Student: The target is a Gp16 family phage-associated protein from Pseudomonadota.

Target sequence: MSALTKPIRSPEEVRADFERRGKTIRQFAREIGVSDRIVYEVLRGRFKGRRGQAHKAAVLLGLKDGVVEE

Starting nanobody: EVKLVESGGGLVQPGGSLRLSCAASGSTIRLLVMGWYRQTPGKQRDLVADIFDDGSTAYGDSVKGRFTISRDNTKNTVYLQMNSLKPEDTAVYYCYGVSDTARDYWGQGTQVTVSS

Computed backbone of the complex, before any changes:
Amino acid sequence: MSALTKPIRSPEEVRADFERRGKTIRQFAREIGVSDRIVYEVLRGRFKGRRGQAHKAAVLLGLKDGVVEE
Amino acid sequence: EVKLVESGGGLVQPGGSLRLSCAASGSTIRLLVMGWYRQTPGKQRDLVADIFDDGSTAYGDSVKGRFTISRDNTKNTVYLQMNSLKPEDTAVYYCYGVSDTARDYWGQGTQVTVSS
């Protein structure tokens, strides 16, 4: 894997980071301006990359490569 | 330590009803989500229903309108009312929960069998 490839994280890796850092789903959702349910649903793969909040959450969690525009 | 204890499984005739319960013990950890998955041999676990601590719910497509999930936050208990049961609902039903820090917990599973 080249050093220029941006790694996509698995849901399991992301969840382990929440526990390791002691950050809650609620804290993260509040920080990025989305609902708790959307963060949870993205983590378990229920949302299919819809635009808006689900896309924002997936990118900021590192589950998907993309751009979040204001 | 959180432990999930299921009850209420069993054998039922088509068209019948069952009510599953799952209690979380060792409740020093807040559970953001509680719910149920089910599994038949050789297949992956499928979402049946889940419910957040605020009461919002989600259901698998095959059970919408027939199953109802509810939750008692004071008892850390989730319930699944299963009506109009069909042979294809036969499966092991697993309680699951997810903590505020995204850690998941699974019960041991309870068998539901709908005889045809």
């Amino acid at each position: 894997m080249s050093a220029l490839t941006k790694p996509i994280r698995s849901p399991e890796e992301v969840r382990a980071d929440f526990e390791r850092r002691g950050k809650t789903i609620r804290q993260f959702a509040r920080e990025i301006g989305v609902s708790d349910r959307i963060v949870y649903e993205v983590l378990r793969g229920r949302f299919k990359g819809r635009r808006g909040q689900a896309h924002k959450a997936a990118v900021l969690l590192g589950l998907k490569d993309g751009v979040v525009e204001e | 330590e959180v432990k999930l204890v299921e009850s209420g499984g069993g054998l039922v005739q088509p068209g019948g009803s069952l009510r599953l319960s799952c209690a979380a013990s060792g409740s020093t950890i807040r559970l953001l989500v509680m719910g149920w998955y089910r599994q038949t041999p050789g297949k992956q676990r499928d979402l049946v229903a889940d419910i957040f601590d605020d009461g919002s719910t989600a259901y698998g497509d095959s059970v919408k309108g027939r199953f109802t999930i509810s939750r008692d936050n004071t008892k850390n208990t989730v319930y699944l009312q299963m009506n109009s049961l069909k042979p294809e609902d036969t499966a092991v039903y697993y309680c699951y929960g997810v903590s505020d820090t995204a850690r998941d917990y699974w019960g041991q599973g309870t068998q539901v069998t709908v005889s045809s």

Tutor: All structures and effects here come from computational predictions of the binding interface, not from measurements.

Student: Numbering sequentially along each chain, the binder's Asp50 in CDR2 forms a salt bridge with target Arg37, near target Glu41. If the starting template acquires Asp50→Pro, which way would predicted binding move?

Tutor: Sharply downward, most likely, and no reliable pose emerges. Proline removes the charge and may also distort the strand.

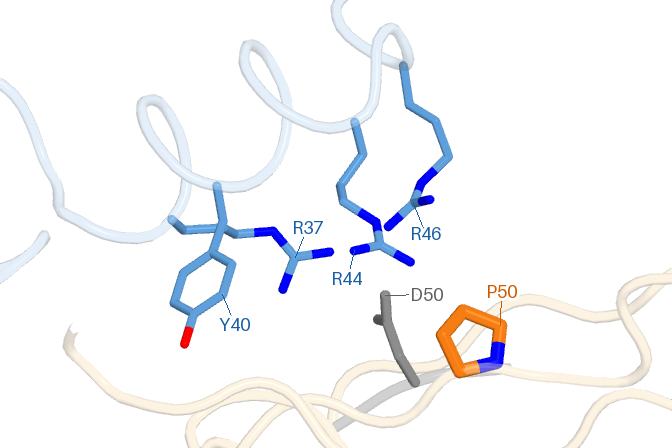
Asp50→Pro near target Arg37 and Tyr40, with the old side chain gray, the new orange and target residues blue. Each close-up shows one of several predicted models, with close polar atoms joined by dashes; the description keeps to bonds found in a majority of the models.

Student: Does Asp50→Glu, at that same salt bridge, compromise recognition?

Tutor: No, predicted recognition is about the same. Glutamate pairs with target Arg46 instead and hydrogen-bonds to Tyr40, while binder Ser56 loses its backbone bond to Arg37. Either acid seems to find an arginine here. The template keeps aspartate.

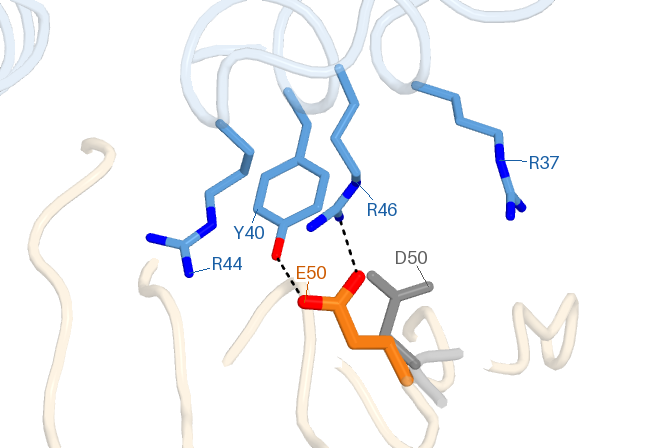
Asp50→Glu near target Arg37, Tyr40 and Arg46.

Student: Binder Phe52, in CDR2, rests against target Asp36, Arg37 and Tyr40. Does Phe52→Tyr leave binding unchanged?

Tutor: No, predicted binding goes down. The pose is too uncertain to read, but the added hydroxyl may crowd the site or be costly to bury.

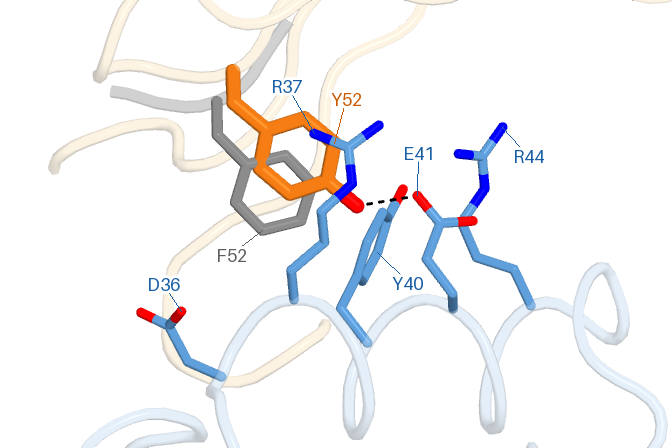
Phe52→Tyr near target Asp36, Arg37 and Tyr40.

Student: Back at the bridge to target Arg37, is Asp50→Gly predicted to bind more weakly than the template, or more strongly?

Tutor: Much more weakly, most likely, with no dependable pose. Glycine and proline both lack the carboxylate that glutamate preserves, which suggests the negative charge matters.

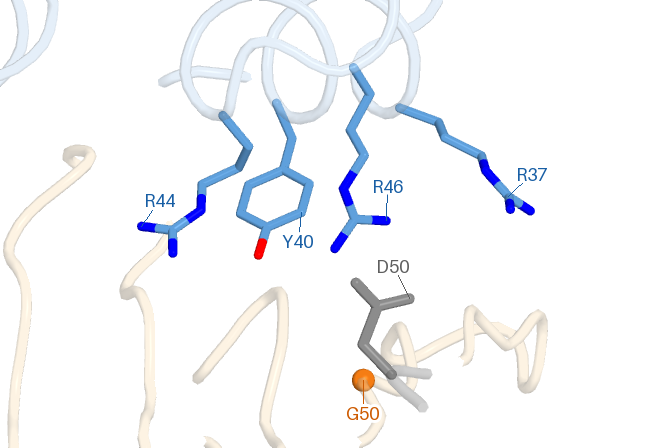
Asp50→Gly near target Arg37 and Arg46.

Student: Binder Val33, in CDR1, touches target Tyr40. Sort Val33→Leu by its predicted effect: stronger binder, weaker binder or no change?

Tutor: A weaker binder is predicted, and its placement is uncertain. Perhaps the longer leucine has too little room beside the tyrosine ring.

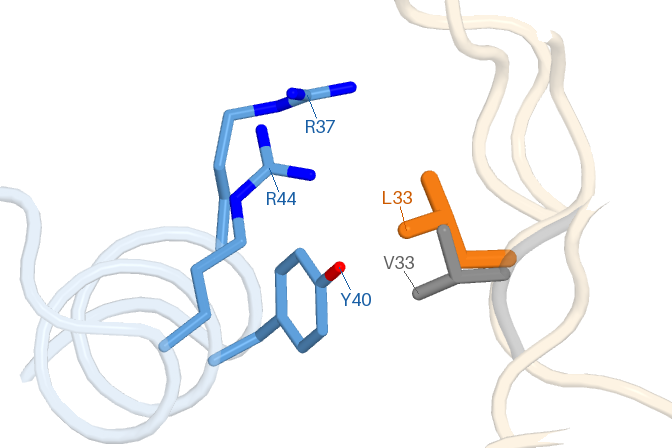
Val33→Leu near target Tyr40.

Student: Binder Arg103, in CDR3, lies against target Glu19 and forms a salt bridge with it. Where would Arg103→Leu send modelled binding?

Tutor: Downward, most likely. No trustworthy pose results, but leucine cannot pair with an acid, so the lost bridge is a plausible cause.

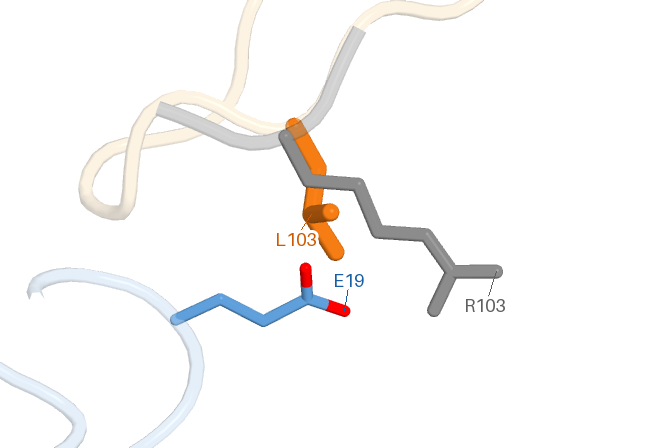
Arg103→Leu near target Glu19.

Student: Does Phe52→Leu, replacing the ring against target Asp36, Arg37 and Tyr40, compromise recognition?

Tutor: No, predicted recognition improves. Leucine keeps Asp36 and Arg37 but leaves Tyr40, and binder Leu47 loses touch with target Arg46. The contacts show no obvious gain, though a smaller nonpolar group may settle more comfortably. This design becomes the template.

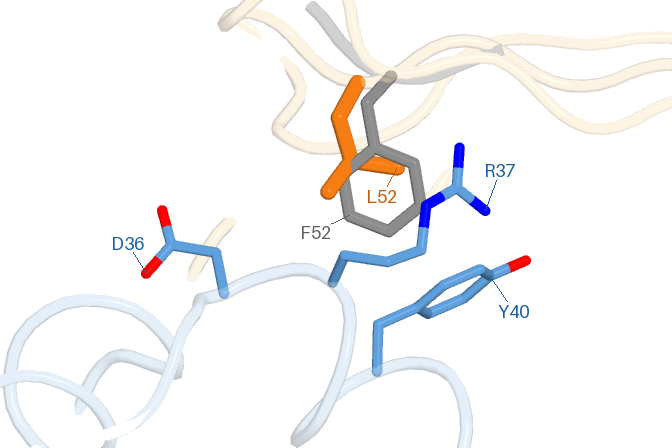
Phe52→Leu near target Asp36, Arg37 and Tyr40.

Student: Binder Val98, in CDR3, touches target Tyr40. Does Val98→Met leave binding unchanged?

Tutor: No, modelled binding goes up. Methionine reaches Arg44 as well, and binder Asp50, Leu52 and Tyr96 gain contact with Tyr40. The long, flexible chain probably fills space that valine leaves empty. Met98 joins the template.

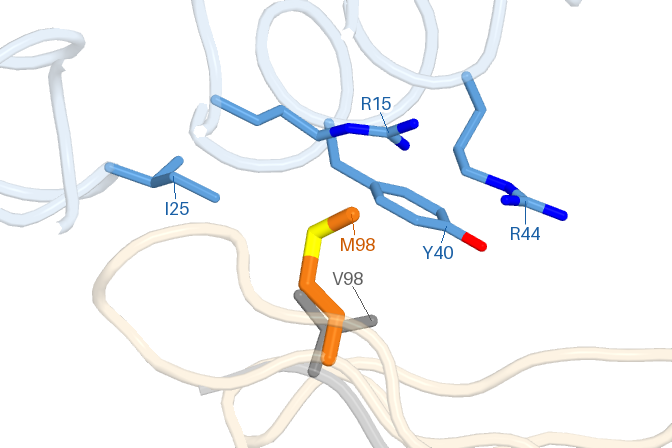
Val98→Met near target Tyr40 and Arg44.

Student: Binder Leu32, in CDR1, leans on target Ile25. Is Leu32→Phe predicted to bind more weakly or more strongly?

Tutor: More strongly, most likely, although the ring makes no consistent contact with the target. Binder Met98 now reaches target Ile25 and Leu43, and binder Thr101 gains a backbone hydrogen bond to target Glu19, while some CDR2 contacts fade. The benefit may be indirect, through the positioning of CDR3. Phe32 is carried forward.

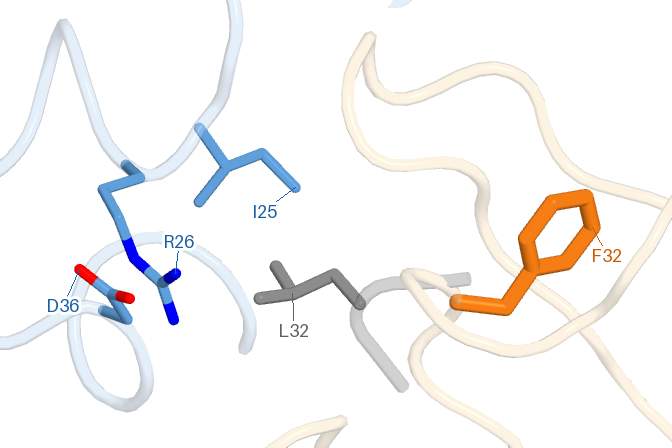
Leu32→Phe near target Ile25 and Arg26.

Student: Binder Leu52 now rests on target Arg37. Is Leu52→Ile stronger, weaker or no change?

Tutor: Weaker, by prediction. Isoleucine still touches Arg37 and binder Ser56 adds a hydrogen bond there, but binder Tyr96 loses target Tyr40. Since the side chains are isomers, shape presumably matters.

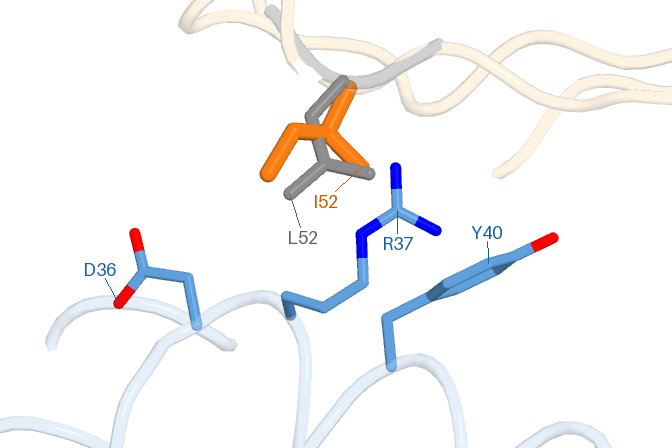
Leu52→Ile near target Arg37 and Tyr40.

Student: Binder Thr101, in CDR3, hydrogen-bonds to target Glu19 through backbone and side chain, and touches Gly22 and Thr24. Which way would Thr101→Ile move computed binding?

Tutor: Downward, most likely. Isoleucine retains the backbone bond and lies against Glu19 and Thr24, but loses Gly22 and the side-chain bond. Threonine's hydroxyl apparently suits this polar spot better.

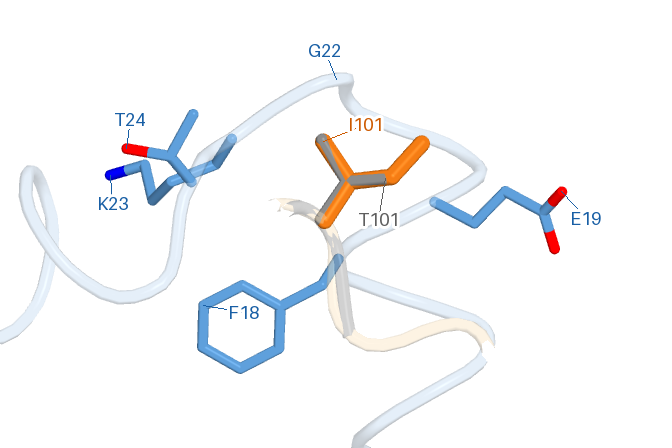
Thr101→Ile near target Glu19, Gly22 and Thr24.

Student: Binder Ala58, in CDR2, only grazes target Arg37. Does Ala58→Trp compromise recognition?

Tutor: Yes, it is predicted to. Tryptophan meets target Arg46, and binder Leu47 and Asp50 engage Arg44. However, binder Met98 loses Arg44 and Ser56 loses its backbone bond to Arg37. The bulky ring seems to displace better contacts.

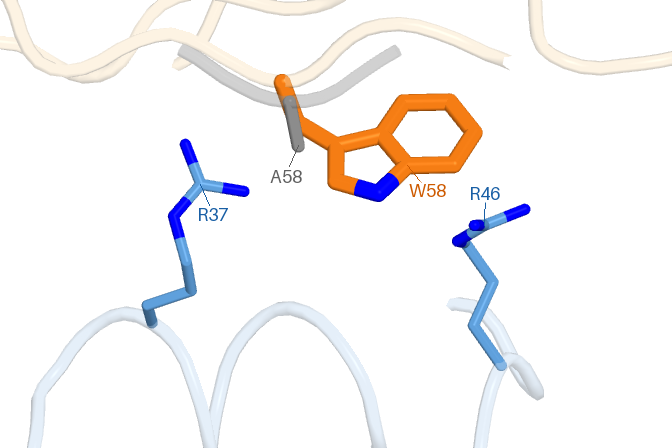
Ala58→Trp near target Arg37 and Arg46.

Student: Binder Ala102, in CDR3, nestles among target Arg15, Phe18 and Ile25. Does Ala102→Ser leave binding unchanged?

Tutor: No, predicted binding drops steeply. Serine loses Phe18, and neighboring Thr101 loses its backbone bond to target Glu19. Burying a hydroxyl in this largely nonpolar pocket is probably expensive.

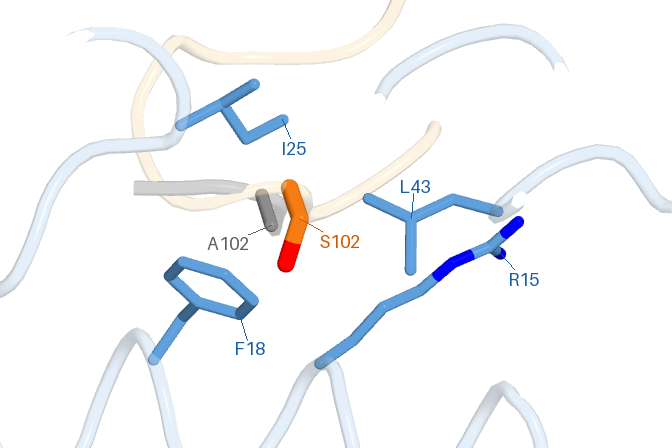
Ala102→Ser near target Arg15, Phe18 and Ile25.

Student: Binder Ser56, in CDR2, has a backbone hydrogen bond with target Arg37. Is Ser56→Arg expected to be weaker or stronger?

Tutor: Weaker, most likely. Arginine forms a salt bridge with target Asp36, but gives up the hydrogen bond and approaches target Arg26. That loss and the repulsion may outweigh the new pairing.

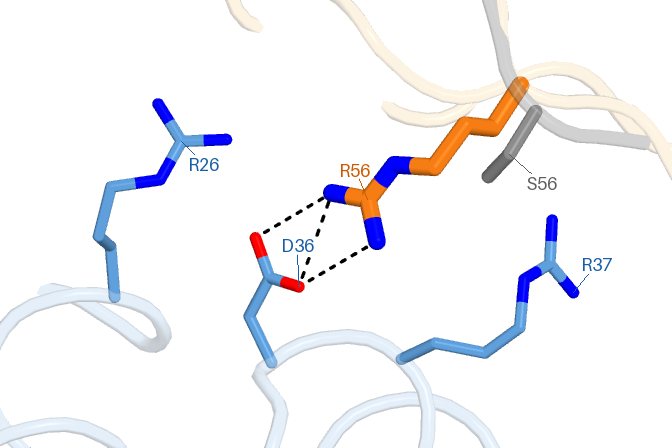
Ser56→Arg near target Arg26, Asp36 and Arg37.

Student: Binder Tyr96, in CDR3, lies against target Tyr40 and Arg44. Sort Tyr96→Asp: stronger, weaker or no change?

Tutor: Essentially no predicted change. Binder Asp96 and Asp104 form salt bridges with Arg44, and the binder's framework Tyr37 hydrogen-bonds to target Tyr40 and Arg46. Polar contacts seem to offset the lost ring. The template keeps tyrosine.

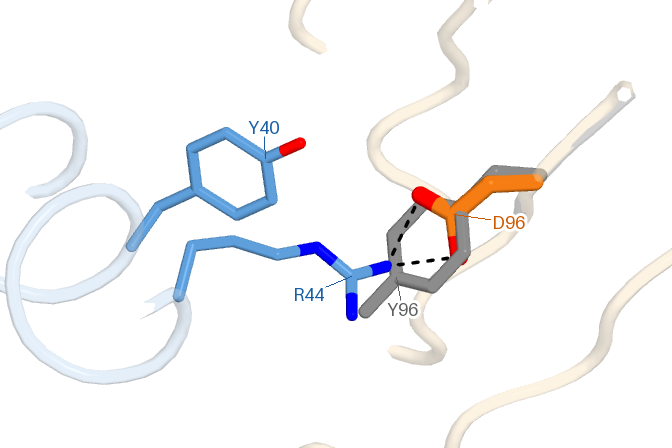
Tyr96→Asp near target Tyr40 and Arg44.

Student: Binder Asp100, in CDR3, shares a backbone hydrogen bond with target Ile25. Where would Asp100→Phe take predicted binding?

Tutor: Probably nowhere; it stays about flat. The bond survives, and the ring picks up target Thr24 as binder Thr101 lets go of it. The backbone appears to do the work, and Asp100 stays.

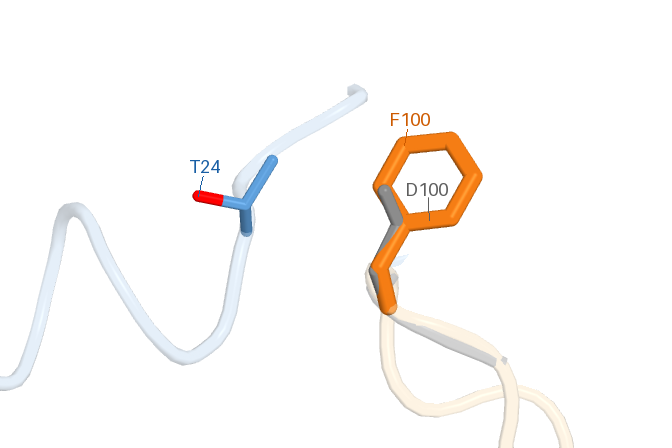
Asp100→Phe near target Thr24.

Student: Binder Met98 now touches target Arg15, Ile25, Tyr40, Leu43 and Arg44. Does Met98→Phe compromise recognition?

Tutor: Yes, severely, according to the prediction. Phenylalanine touches the same residues, but binder Tyr96 loses target Tyr40, and binder Thr101 loses Thr24 and its backbone bond to Glu19. A rigid ring may push CDR3 out of place where methionine can bend to fit.

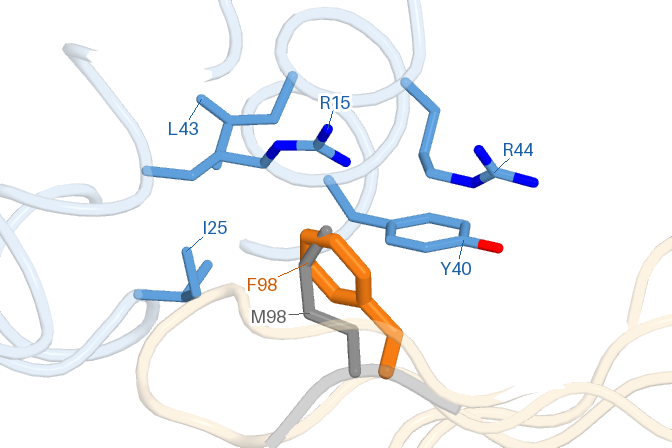
Met98→Phe near target Ile25, Tyr40, Leu43 and Arg44.

Student: Returning to binder Leu52 against target Arg37, does Leu52→Lys leave binding unchanged?

Tutor: No, computed binding goes down, despite a new salt bridge to target Asp36. Lysine still touches Arg37, so placing its charge beside an arginine may cost more than the bridge returns.

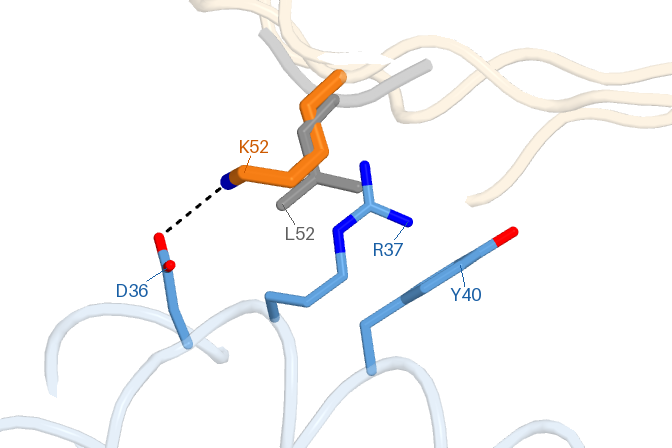
Leu52→Lys near target Asp36 and Arg37.

Student: Binder Ser99, in CDR3, just brushes target Glu19 and Ile25. Is Ser99→Asp expected to be weaker or stronger?

Tutor: Far weaker, most likely. Aspartate only skims Ile25, and binder Thr101 loses target Gly22, Thr24 and its backbone bond to Glu19. Repulsion from Glu19 could be unsettling the loop.

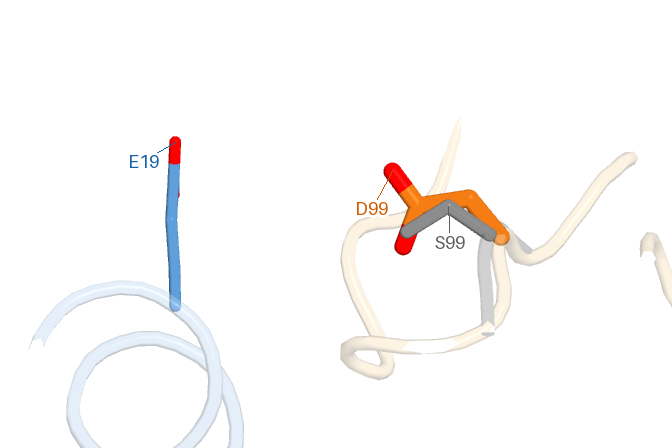
Ser99→Asp near target Glu19.

Student: Which design comes out best overall?

Tutor: The template carrying Phe52→Leu, Val98→Met and Leu32→Phe. It is predicted to bind far better than the starting nanobody, with moderate confidence in the interface.

Final sequence: EVKLVESGGGLVQPGGSLRLSCAASGSTIRLFVMGWYRQTPGKQRDLVADILDDGSTAYGDSVKGRFTISRDNTKNTVYLQMNSLKPEDTAVYYCYGMSDTARDYWGQGTQVTVSS

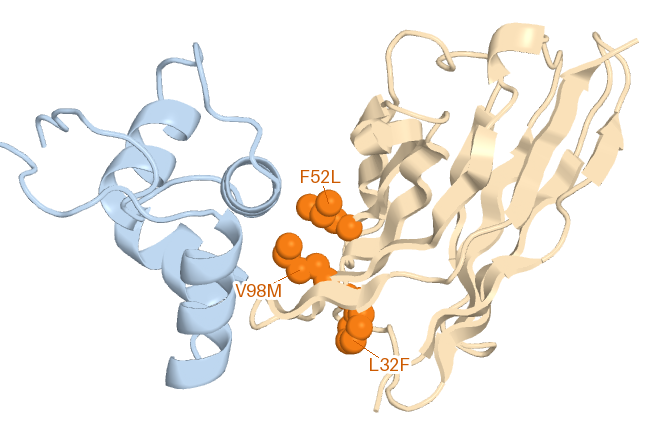
The final complex, with the target pale blue, the binder pale orange and the changed side chains as orange spheres.

Student: What does this target want from a binder?

Tutor: The predictions favor a closely fitted CDR3. Flexible, nonpolar Met98 spans the target surface around Ile25, Tyr40 and Leu43, while small Ala102 fits against target Phe18. Binder Thr101 and Arg103 offer polar partners for target Glu19. Position 100 contributes mainly its backbone, and position 96 accepts tyrosine or aspartate beside target Arg44.

In CDR2, they favor acids facing the target's arginines: position 50 toward Arg37 or Arg46, and Asp53 toward Arg26. Leucine is the best residue tried at 52. In CDR1, compact Val33 suits target Tyr40, and Phe32 seems to help indirectly.

They disfavor removing the acid at 50, adding positive charge at 52 or 56, or putting an acid at 99. Also avoid extra bulk at 33 and 58, a rigid ring at 98, a hydroxyl at 102, and nonpolar replacements at 101 and 103.